Side-chain requirements for a minibinder against a bacterial lactose repressor

A binder that docks against an exposed β-strand has two chemical tasks. It must offer backbone hydrogen-bonding groups in the right register, and its side chains must fit the surface on either side of that strand. Here the strand belongs to the bacterial lactose phosphotransferase system repressor and lies among aliphatic and aromatic residues. All structures and binding outcomes below are computed, and none has experimental support.

The target sequence is: MGHMLKAARHDAIIELLRDRPAMRTVDVARNLNVSMATARRDCIALEDKGIIERSWGGIQLVTSVDDHFGDVMNHHAQAKAAIARKAAELVHDGDTIIMDIGTTVHHLSGLLTGRSITVLTASLPVFEALKTAPDVTVVVLGGVWSERYQCFDGQFVAEALTHHQADLAFLGCSGVSANGRVRDTSRSQAHIKQAIIAAATRSYLLVDSEKFPGVGAHSPFTIEEVSGVITTGPLPLDFDAHGESTVEVITA

The starting minibinder, of 64 residues, is: MVKPLFYKDNVVFFYYVEIKVDEDGDLVGDFYFPVKGKEKVLTIKAKDFSELYEKFLKLYEKLQ

A model of the two together, with the target as the first chain:
Amino acid sequence: MGHMLKAARHDAIIELLRDRPAMRTVDVARNLNVSMATARRDCIALEDKGIIERSWGGIQLVTSVDDHFGDVMNHHAQAKAAIARKAAELVHDGDTIIMDIGTTVHHLSGLLTGRSITVLTASLPVFEALKTAPDVTVVVLGGVWSERYQCFDGQFVAEALTHHQADLAFLGCSGVSANGRVRDTSRSQAHIKQAIIAAATRSYLLVDSEKFPGVGAHSPFTIEEVSGVITTGPLPLDFDAHGESTVEVITA
Amino acid sequence: MVKPLFYKDNVVFFYYVEIKVDEDGDLVGDFYFPVKGKEKVLTIKAKDFSELYEKFLKLYEKLQ
Repeated sequence: MGHMLKAARHDAIIELLRDRPAMRTVDVARNLNVSMATARRDCIALEDKGIIERSWGGIQLVTSVDDHFGDVMNHHAQAKAAIARKAAELVHDGDTIIMDIGTTVHHLSGLLTGRSITVLTASLPVFEALKTAPDVTVVVLGGVWSERYQCFDGQFVAEALTHHQADLAFLGCSGVSANGRVRDTSRSQAHIKQAIIAAATRSYLLVDSEKFPGVGAHSPFTIEEVSGVITTGPLPLDFDAHGESTVEVITA
Repeated sequence: MVKPLFYKDNVVFFYYVEIKVDEDGDLVGDFYFPVKGKEKVLTIKAKDFSELYEKFLKLYEKLQ
């Protein structure tokens, strides 16, 4: 008999699938110690949310939910490049900036090689893009290595950020709900994003249209908690009058 | 390739590393990390990040 709440069971299923290419519903039931009926209902609910899908060997995470960094880099490259070009316009010589993980933020790093700046990041791709830039100082934040995200991860990345102050931060995400809640598929990455926002004077969410509503069971922040959003199209958001007054929207 | 580290005991190997490329194209990293409540710095040179981090881990283990 499972003692887990439904949300905790769903998180556990997602974590199981991160360790495997696919699994059968019977294996879900076994690993969570729940009935086949419960496992089946949970998998249906996750499939309805677009988090998992049917595959050859059972169920697996939807590709966009937990993609390997390399596989995602080419997806929607034109939109990401346009967003990155707009983001680069905000960066001035002398700035200290924080660069989150994610493919859209990575596109930005390639545009900053001519600047005189300090970059704080846990992302290996960001470091690799900037390591030879003569006037860029890269500070890599330490933590637990994540092969899937090609970054250092965990609470000590967030802790390291509390000792720094940046002029700008650039963040990615896995989705944005219609009510403006930002989504992430990783609890530890969600925590790091909160620390990034707290460490920067101004923060910008870099998000293309495929991320509305996107995916992810964790909500690290809402759109109203960043200084602005850089995107390629009209925002399909149901902003109410209470939450819309201060967020800058930049259309690339 | 940097080996994965498990996030199970909240062990921090380093706070951050400042990395520059020298005249020969090698990475030079200043790792800031704790030893018995004090911050220490190790300067390490390597051809790429994987080698840099592996060298750091080996030296870090010897400081235990």

In the starting model, binder residues Y15, V17 and I19 form backbone hydrogen bonds with target G142, V140 and V138, respectively. The preceding binder loop lies against target W145, F152 and F156, and the binder's helix touches target L124, F127 and F152. Each trial modifies the parent sequence, meaning the best design so far, and is compared with it.

The first trial makes Y16W in the binder's pairing strand, a predicted gain in binding. The tyrosine rests on target V139, L141 and H164. Tryptophan keeps these partners and also reaches target A160 and H163, although binder F49 loses touch with target L124. The larger indole probably covers this patch of aliphatic and histidine side chains more completely. Y16W is carried forward.

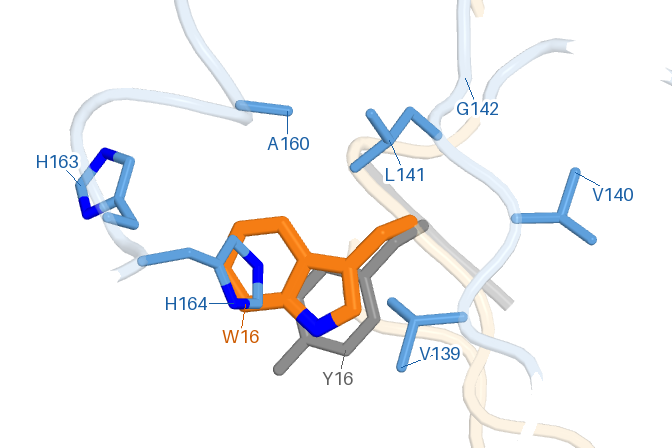
Y16W beside target V139, L141, A160, H163 and H164, with the old side chain gray, the new one orange and target residues blue. Only one of the repeated predictions is pictured each time, with dashes for its possible hydrogen bonds; the text goes by what most predictions agree on, which may be fewer bonds.

Trial 2 makes W16L, and the predicted hold on the target is far looser than the parent's. No reliable docked structure emerges. Leucine is nonpolar but lacks the broad, flat ring that spans from target V139 to the histidines, which suggests that hydrophobicity alone is insufficient here.

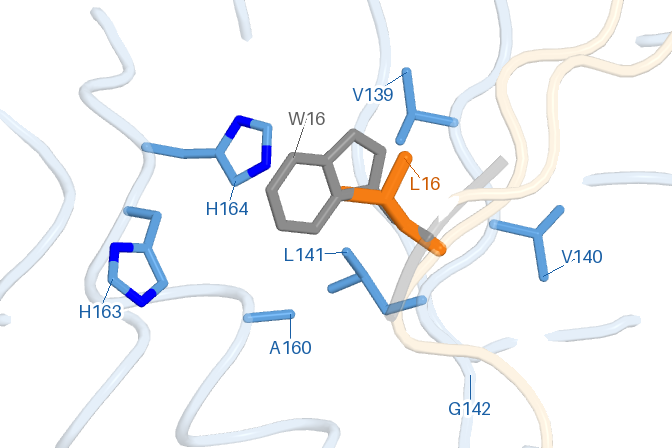
W16L near target V139, L141, H163 and H164.

Trial 3 combines V17E and K20F, and the predicted association is strongly disfavored. In the parent, binder V17 both hydrogen-bonds to and rests against target V140, while binder K20 touches target T137. The variant cannot be placed with confidence. A carboxylate beside the paired backbones could be costly to desolvate, but the two substitutions cannot be judged separately.

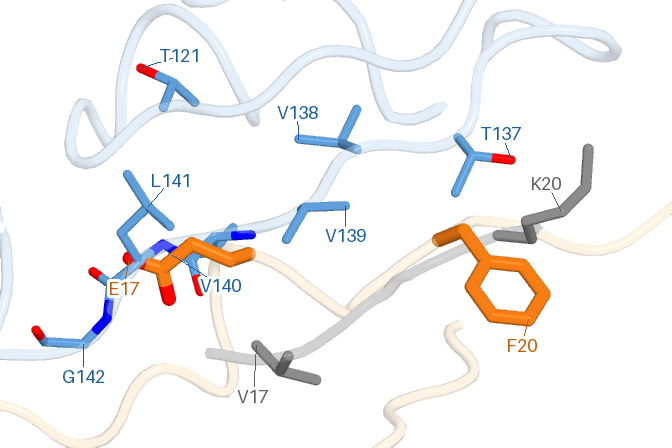
V17E and K20F laid onto the earlier pose, near target T137 through G142.

With V12M and Y15Q in trial 4, the binder is expected to bind more avidly. Binder V12 touches target G143 and F156. Methionine exchanges F156 for target F152 and adds a backbone hydrogen bond to G143, plausibly extending the pairing into the loop. Binder Q15 keeps the tyrosine's backbone bond to target G142, while binder W16 loses contact with target A160. The gain belongs to the pair, and both enter the parent sequence.

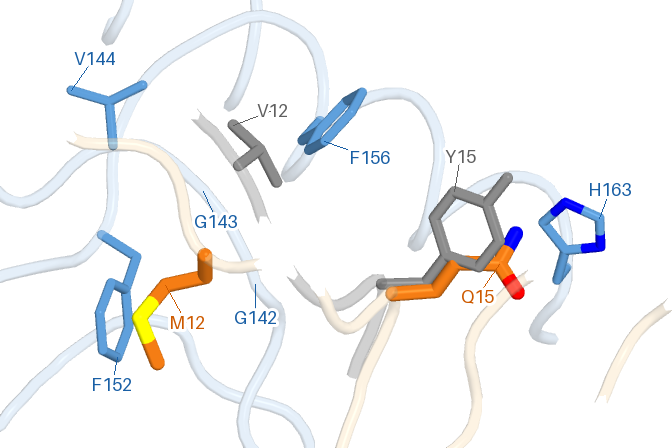
V12M and Y15Q among target G142, G143, F152 and F156.

In trial 5, F13P and L27F together favor binding in the prediction. Binder position 13, in the loop, has no persistent target contact before or after. On the binder's second strand, L27 only grazes target F127 and K131, whereas phenylalanine settles against K131. The pose shifts, and binder K20 leaves target T137. The ring may suit the lysine's hydrocarbon stem and the proline may stiffen the loop, but neither effect is isolated. Both are retained.

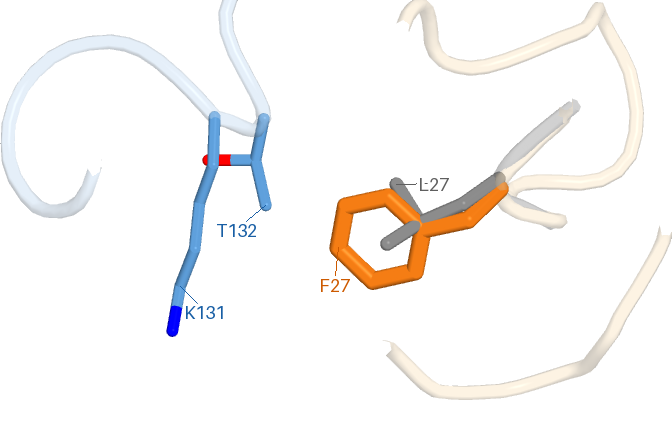
L27F near target K131 and T132, with the old binder laid onto the new pose.

Trial 6 makes V11I, which probably brings no real difference in predicted affinity. Binder V11, a loop residue, lies against target F156, and isoleucine keeps that contact while also reaching target V144. The extra methylene is accommodated without evident benefit, so the parent keeps valine.

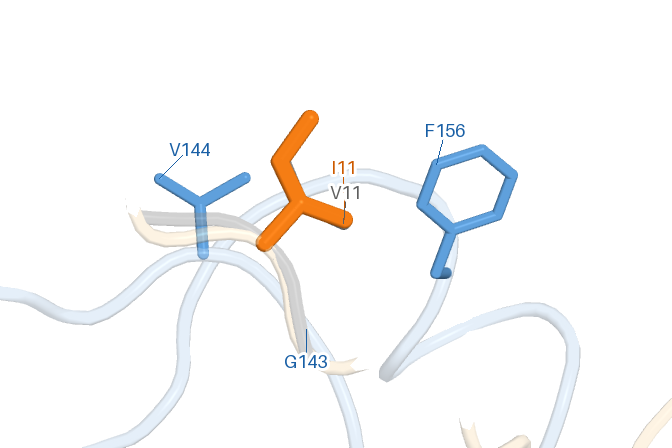
V11I beside target G143, V144 and F156.

Trial 7 pairs V11L with W16I, a large predicted loss in binding. The parent's contacts at these positions, binder V11 with target F156 and binder W16 with the patch around target L141, give way to an uncertain placement. Loss of the indole is a plausible cause, given W16L, although V11L may contribute.

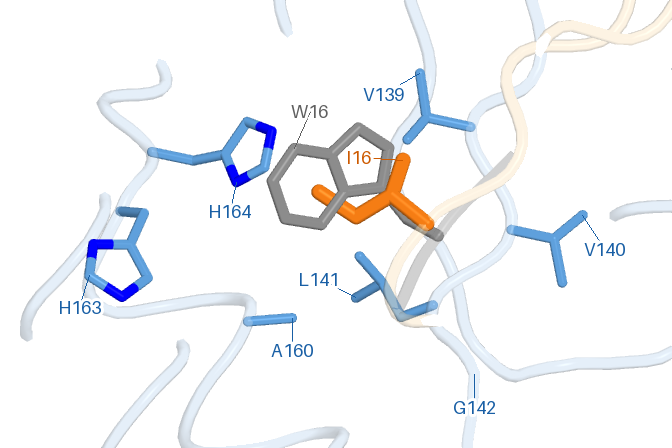
W16I near target V139, L141, H163 and H164.

Trial 8 makes K20T in the pairing strand, and the modelled grip is looser. The lysine only brushes target V136 and T137, while threonine sits against T137. This closer contact does not explain the decline, and lysine stays.

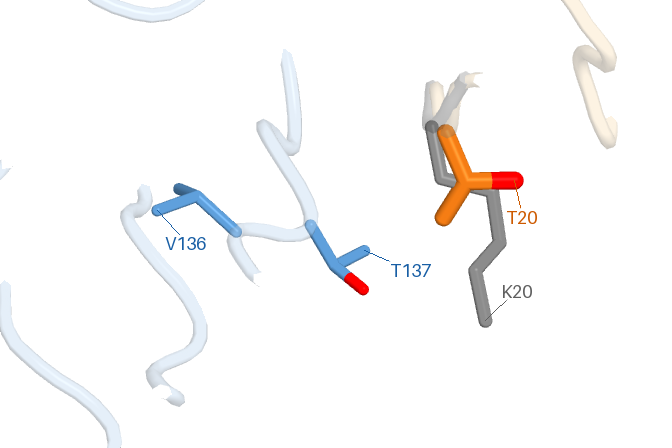
K20T beside target V136 and T137.

For the binder carrying Y53K in trial 9, association is predicted to be disfavored. Neither side chain at this helix position holds a consistent target contact. Elsewhere, binder M12 gains target G142 and binder K20 gains target T137, while binder F14 loses G142 and binder F27 loses target K131. The effect appears indirect, perhaps because the tyrosine helps to position the surrounding structure.

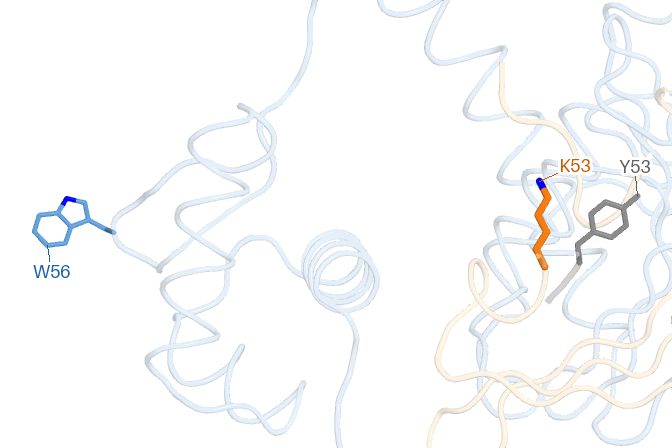
Y53K near target W56.

With V17Y in trial 10, the binder is expected to bind far less avidly. Valine fits against target V140 while its backbone pairs with the same residue, but the tyrosine variant has no dependable pose. A bulky ring here probably prevents the strands from approaching closely enough to pair.

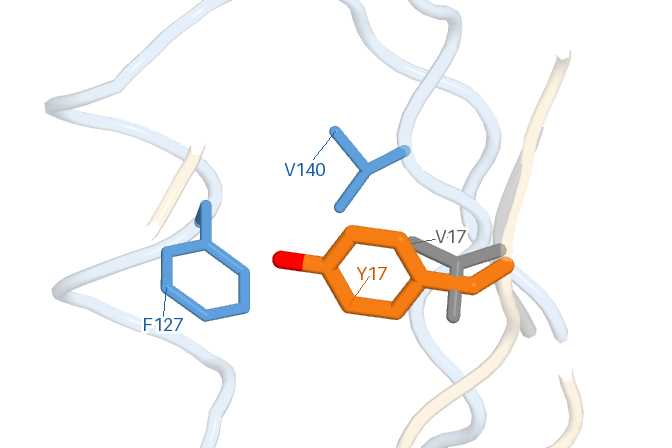
V17Y near target F127 and V140.

In trial 11, M12E in the binder's loop strongly disfavors predicted binding. Methionine provides a backbone bond to target G143 and contact with target F152, and glutamate maintains neither. The binder shifts, and its F27 loses target K131. A charged group is probably a poor replacement for a flexible nonpolar chain against an aromatic ring.

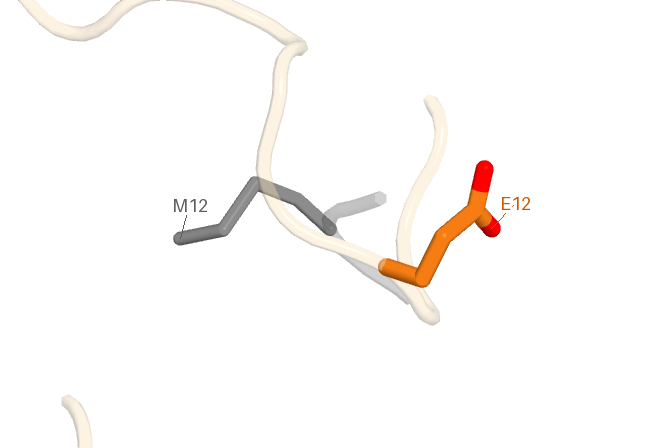
M12E with the old binder laid onto the new pose, where no target residue is close enough to be drawn.

Trial 12 combines W16I and F49Y, for a large loss in predicted affinity. The variant has no credible docked arrangement. It removes the indole from the patch around target L141 and adds a hydroxyl to the binder helix residue that rests on target F127. The result agrees with the other aliphatic replacements of W16, so it says little about F49Y itself.

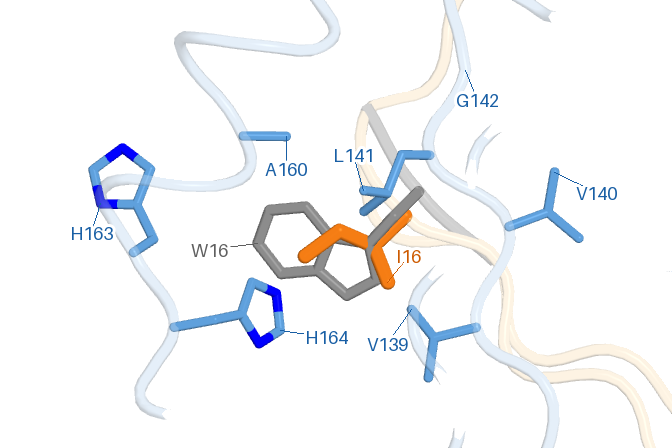
W16I beside target V139, L141, A160, H163 and H164.

Trial 13 makes L5P, which is neutral for predicted binding. Neither leucine nor proline at this loop position engages the target steadily. The backbone apparently tolerates proline's constraint, and the parent is unchanged.

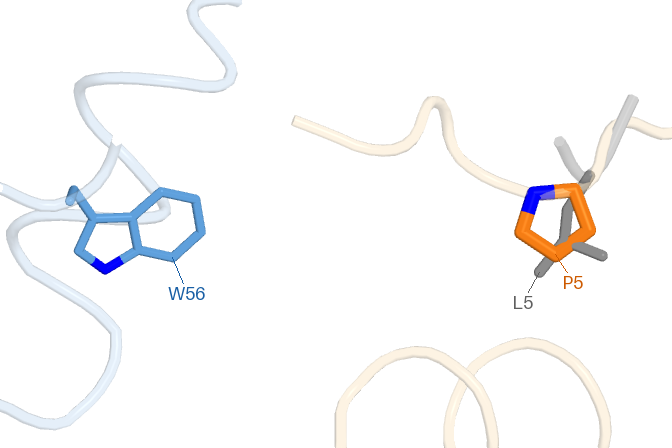
L5P near target W56.

Trial 14 joins P4L and M12Q, and the computed hold is far looser. Binder P4 has no lasting target contact in the parent, whereas binder M12 engages target G143 and F152. The variant's position is unresolved. Either a freer loop backbone or a polar amide beside F152 could be responsible.

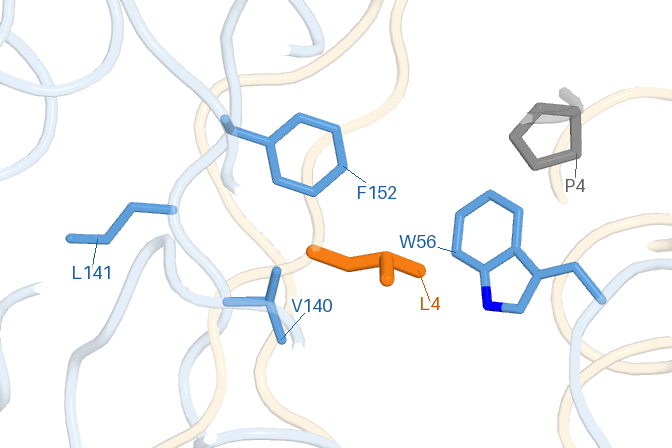
P4L laid onto the earlier pose, near target W56, V140, L141 and F152.

Trial 15 makes P4L alone, and the predicted association is strongly disfavored. Leucine touches target F152, which proline does not steadily do, but the pose shifts. Proline's restricted backbone may matter more than the added contact. P4L is therefore sufficient for a large loss, leaving the effect of M12Q unknown.

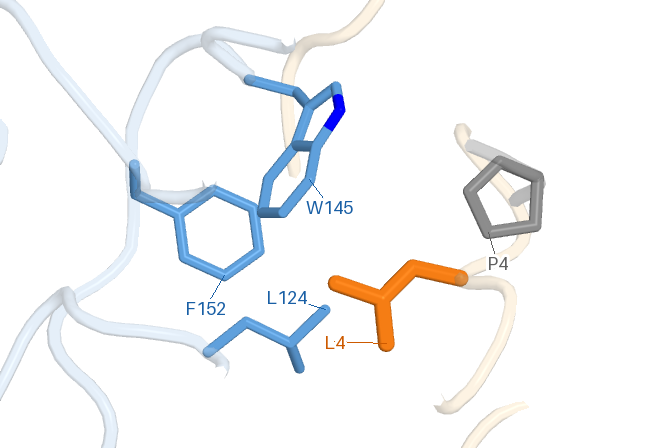
P4L near target L124, W145 and F152, with the old binder laid onto the new pose.

With V17A in trial 16, the binder is predicted to bind more avidly. Alanine gives up valine's side-chain packing on target V140 but preserves the backbone bond. Binder F14 now reaches V140, and binder F6 meets target R24. Together with V17Y, this suggests a cramped position where a smaller side chain lets its neighbors settle. V17A joins the parent sequence.

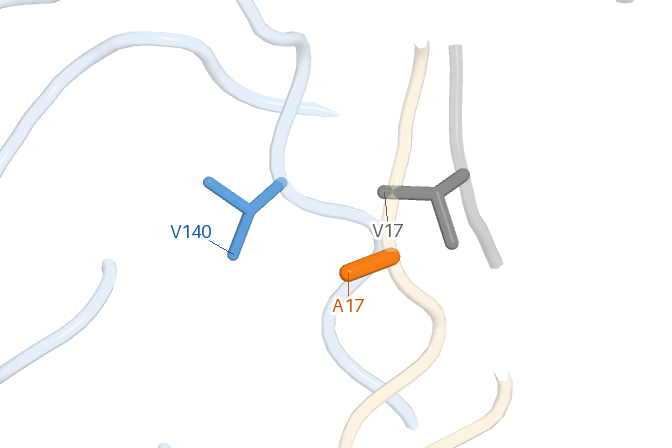
V17A beside target V140.

In trial 17, P4L on this new parent strongly disfavors predicted binding. Binder P4 now nestles among target W56, W145 and F152, and the leucine variant yields no trustworthy pose. Since the substitution is also costly when proline lacks steady contacts, its role probably includes shaping the loop as well as fitting these rings.

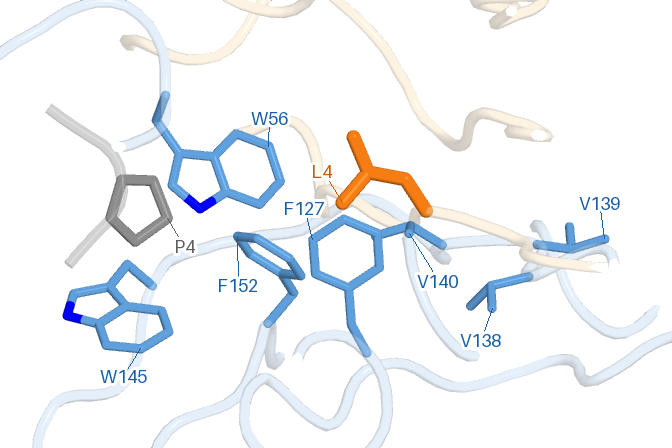
P4L laid onto the earlier pose, near target W56, W145 and F152.

Trial 18 makes A17D, a large loss in predicted affinity. Alanine pairs with the backbone of target V140, whereas the aspartate variant cannot be docked with confidence. Aspartate is fairly small, so the likelier difficulties are burial of its charge and its poor fit to strand geometry.

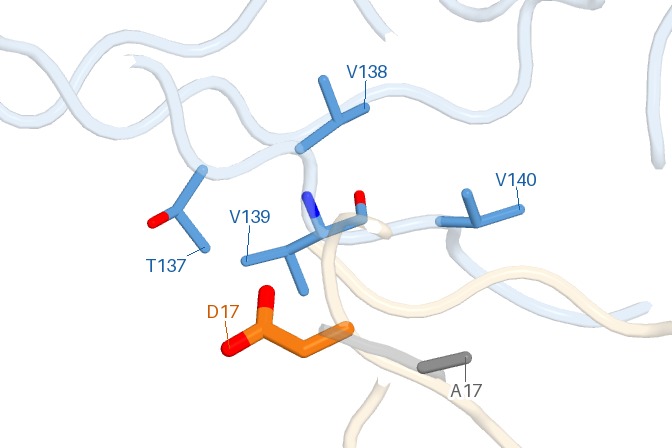
A17D laid onto the earlier pose, near target T137 through V140.

The best design overall comes from trial 16 and carries V12M, F13P, Y15Q, Y16W, V17A and L27F. Its interface is confidently modelled, and its predicted binding is far better than that of the starting design.

The final sequence is: MVKPLFYKDNVMPFQWAEIKVDEDGDFVGDFYFPVKGKEKVLTIKAKDFSELYEKFLKLYEKLQ

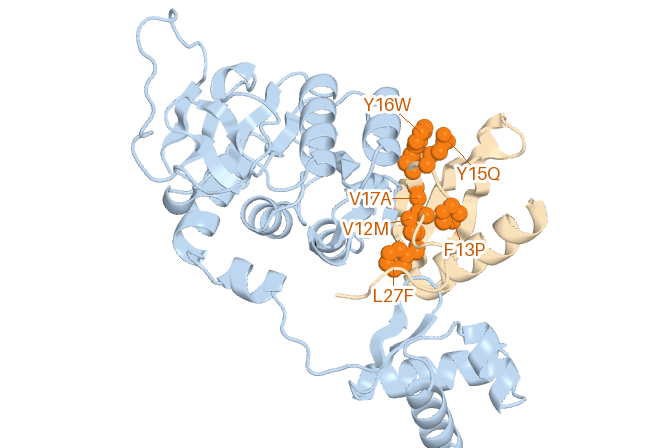
The final complex, with the target pale blue, the binder pale orange and side chains that differ from the start as orange spheres.

The predictions favor a binder that pairs along the target's strand and adjoining loops, with binder I19, A17, Q15, M12 and N10 bonding through the backbone to target V138, V140, G142, G143 and W145. Binder position 16 does best with a large aromatic side chain over target V139, L141, A160, H163 and H164, and position 17 with a small nonpolar one. Proline at binder position 4 and methionine at 12 suit the aromatic surface around target W56 and F152. In the final model, binder F27 rests on target K131 and T132, and binder F49 and Y53 on target W56. Binder D48, E54 and E61 form salt bridges with target R54, R40 and R24, though no trial tests them.

The models disfavor aliphatic replacements at binder position 16, bulk or negative charge at 17, glutamate at 12 and leucine at 4, and less severely threonine at 20 and lysine at 53. On this target, an added contact is no guarantee of improvement, and the predictions favor side chains that fit while leaving the backbone pairing intact.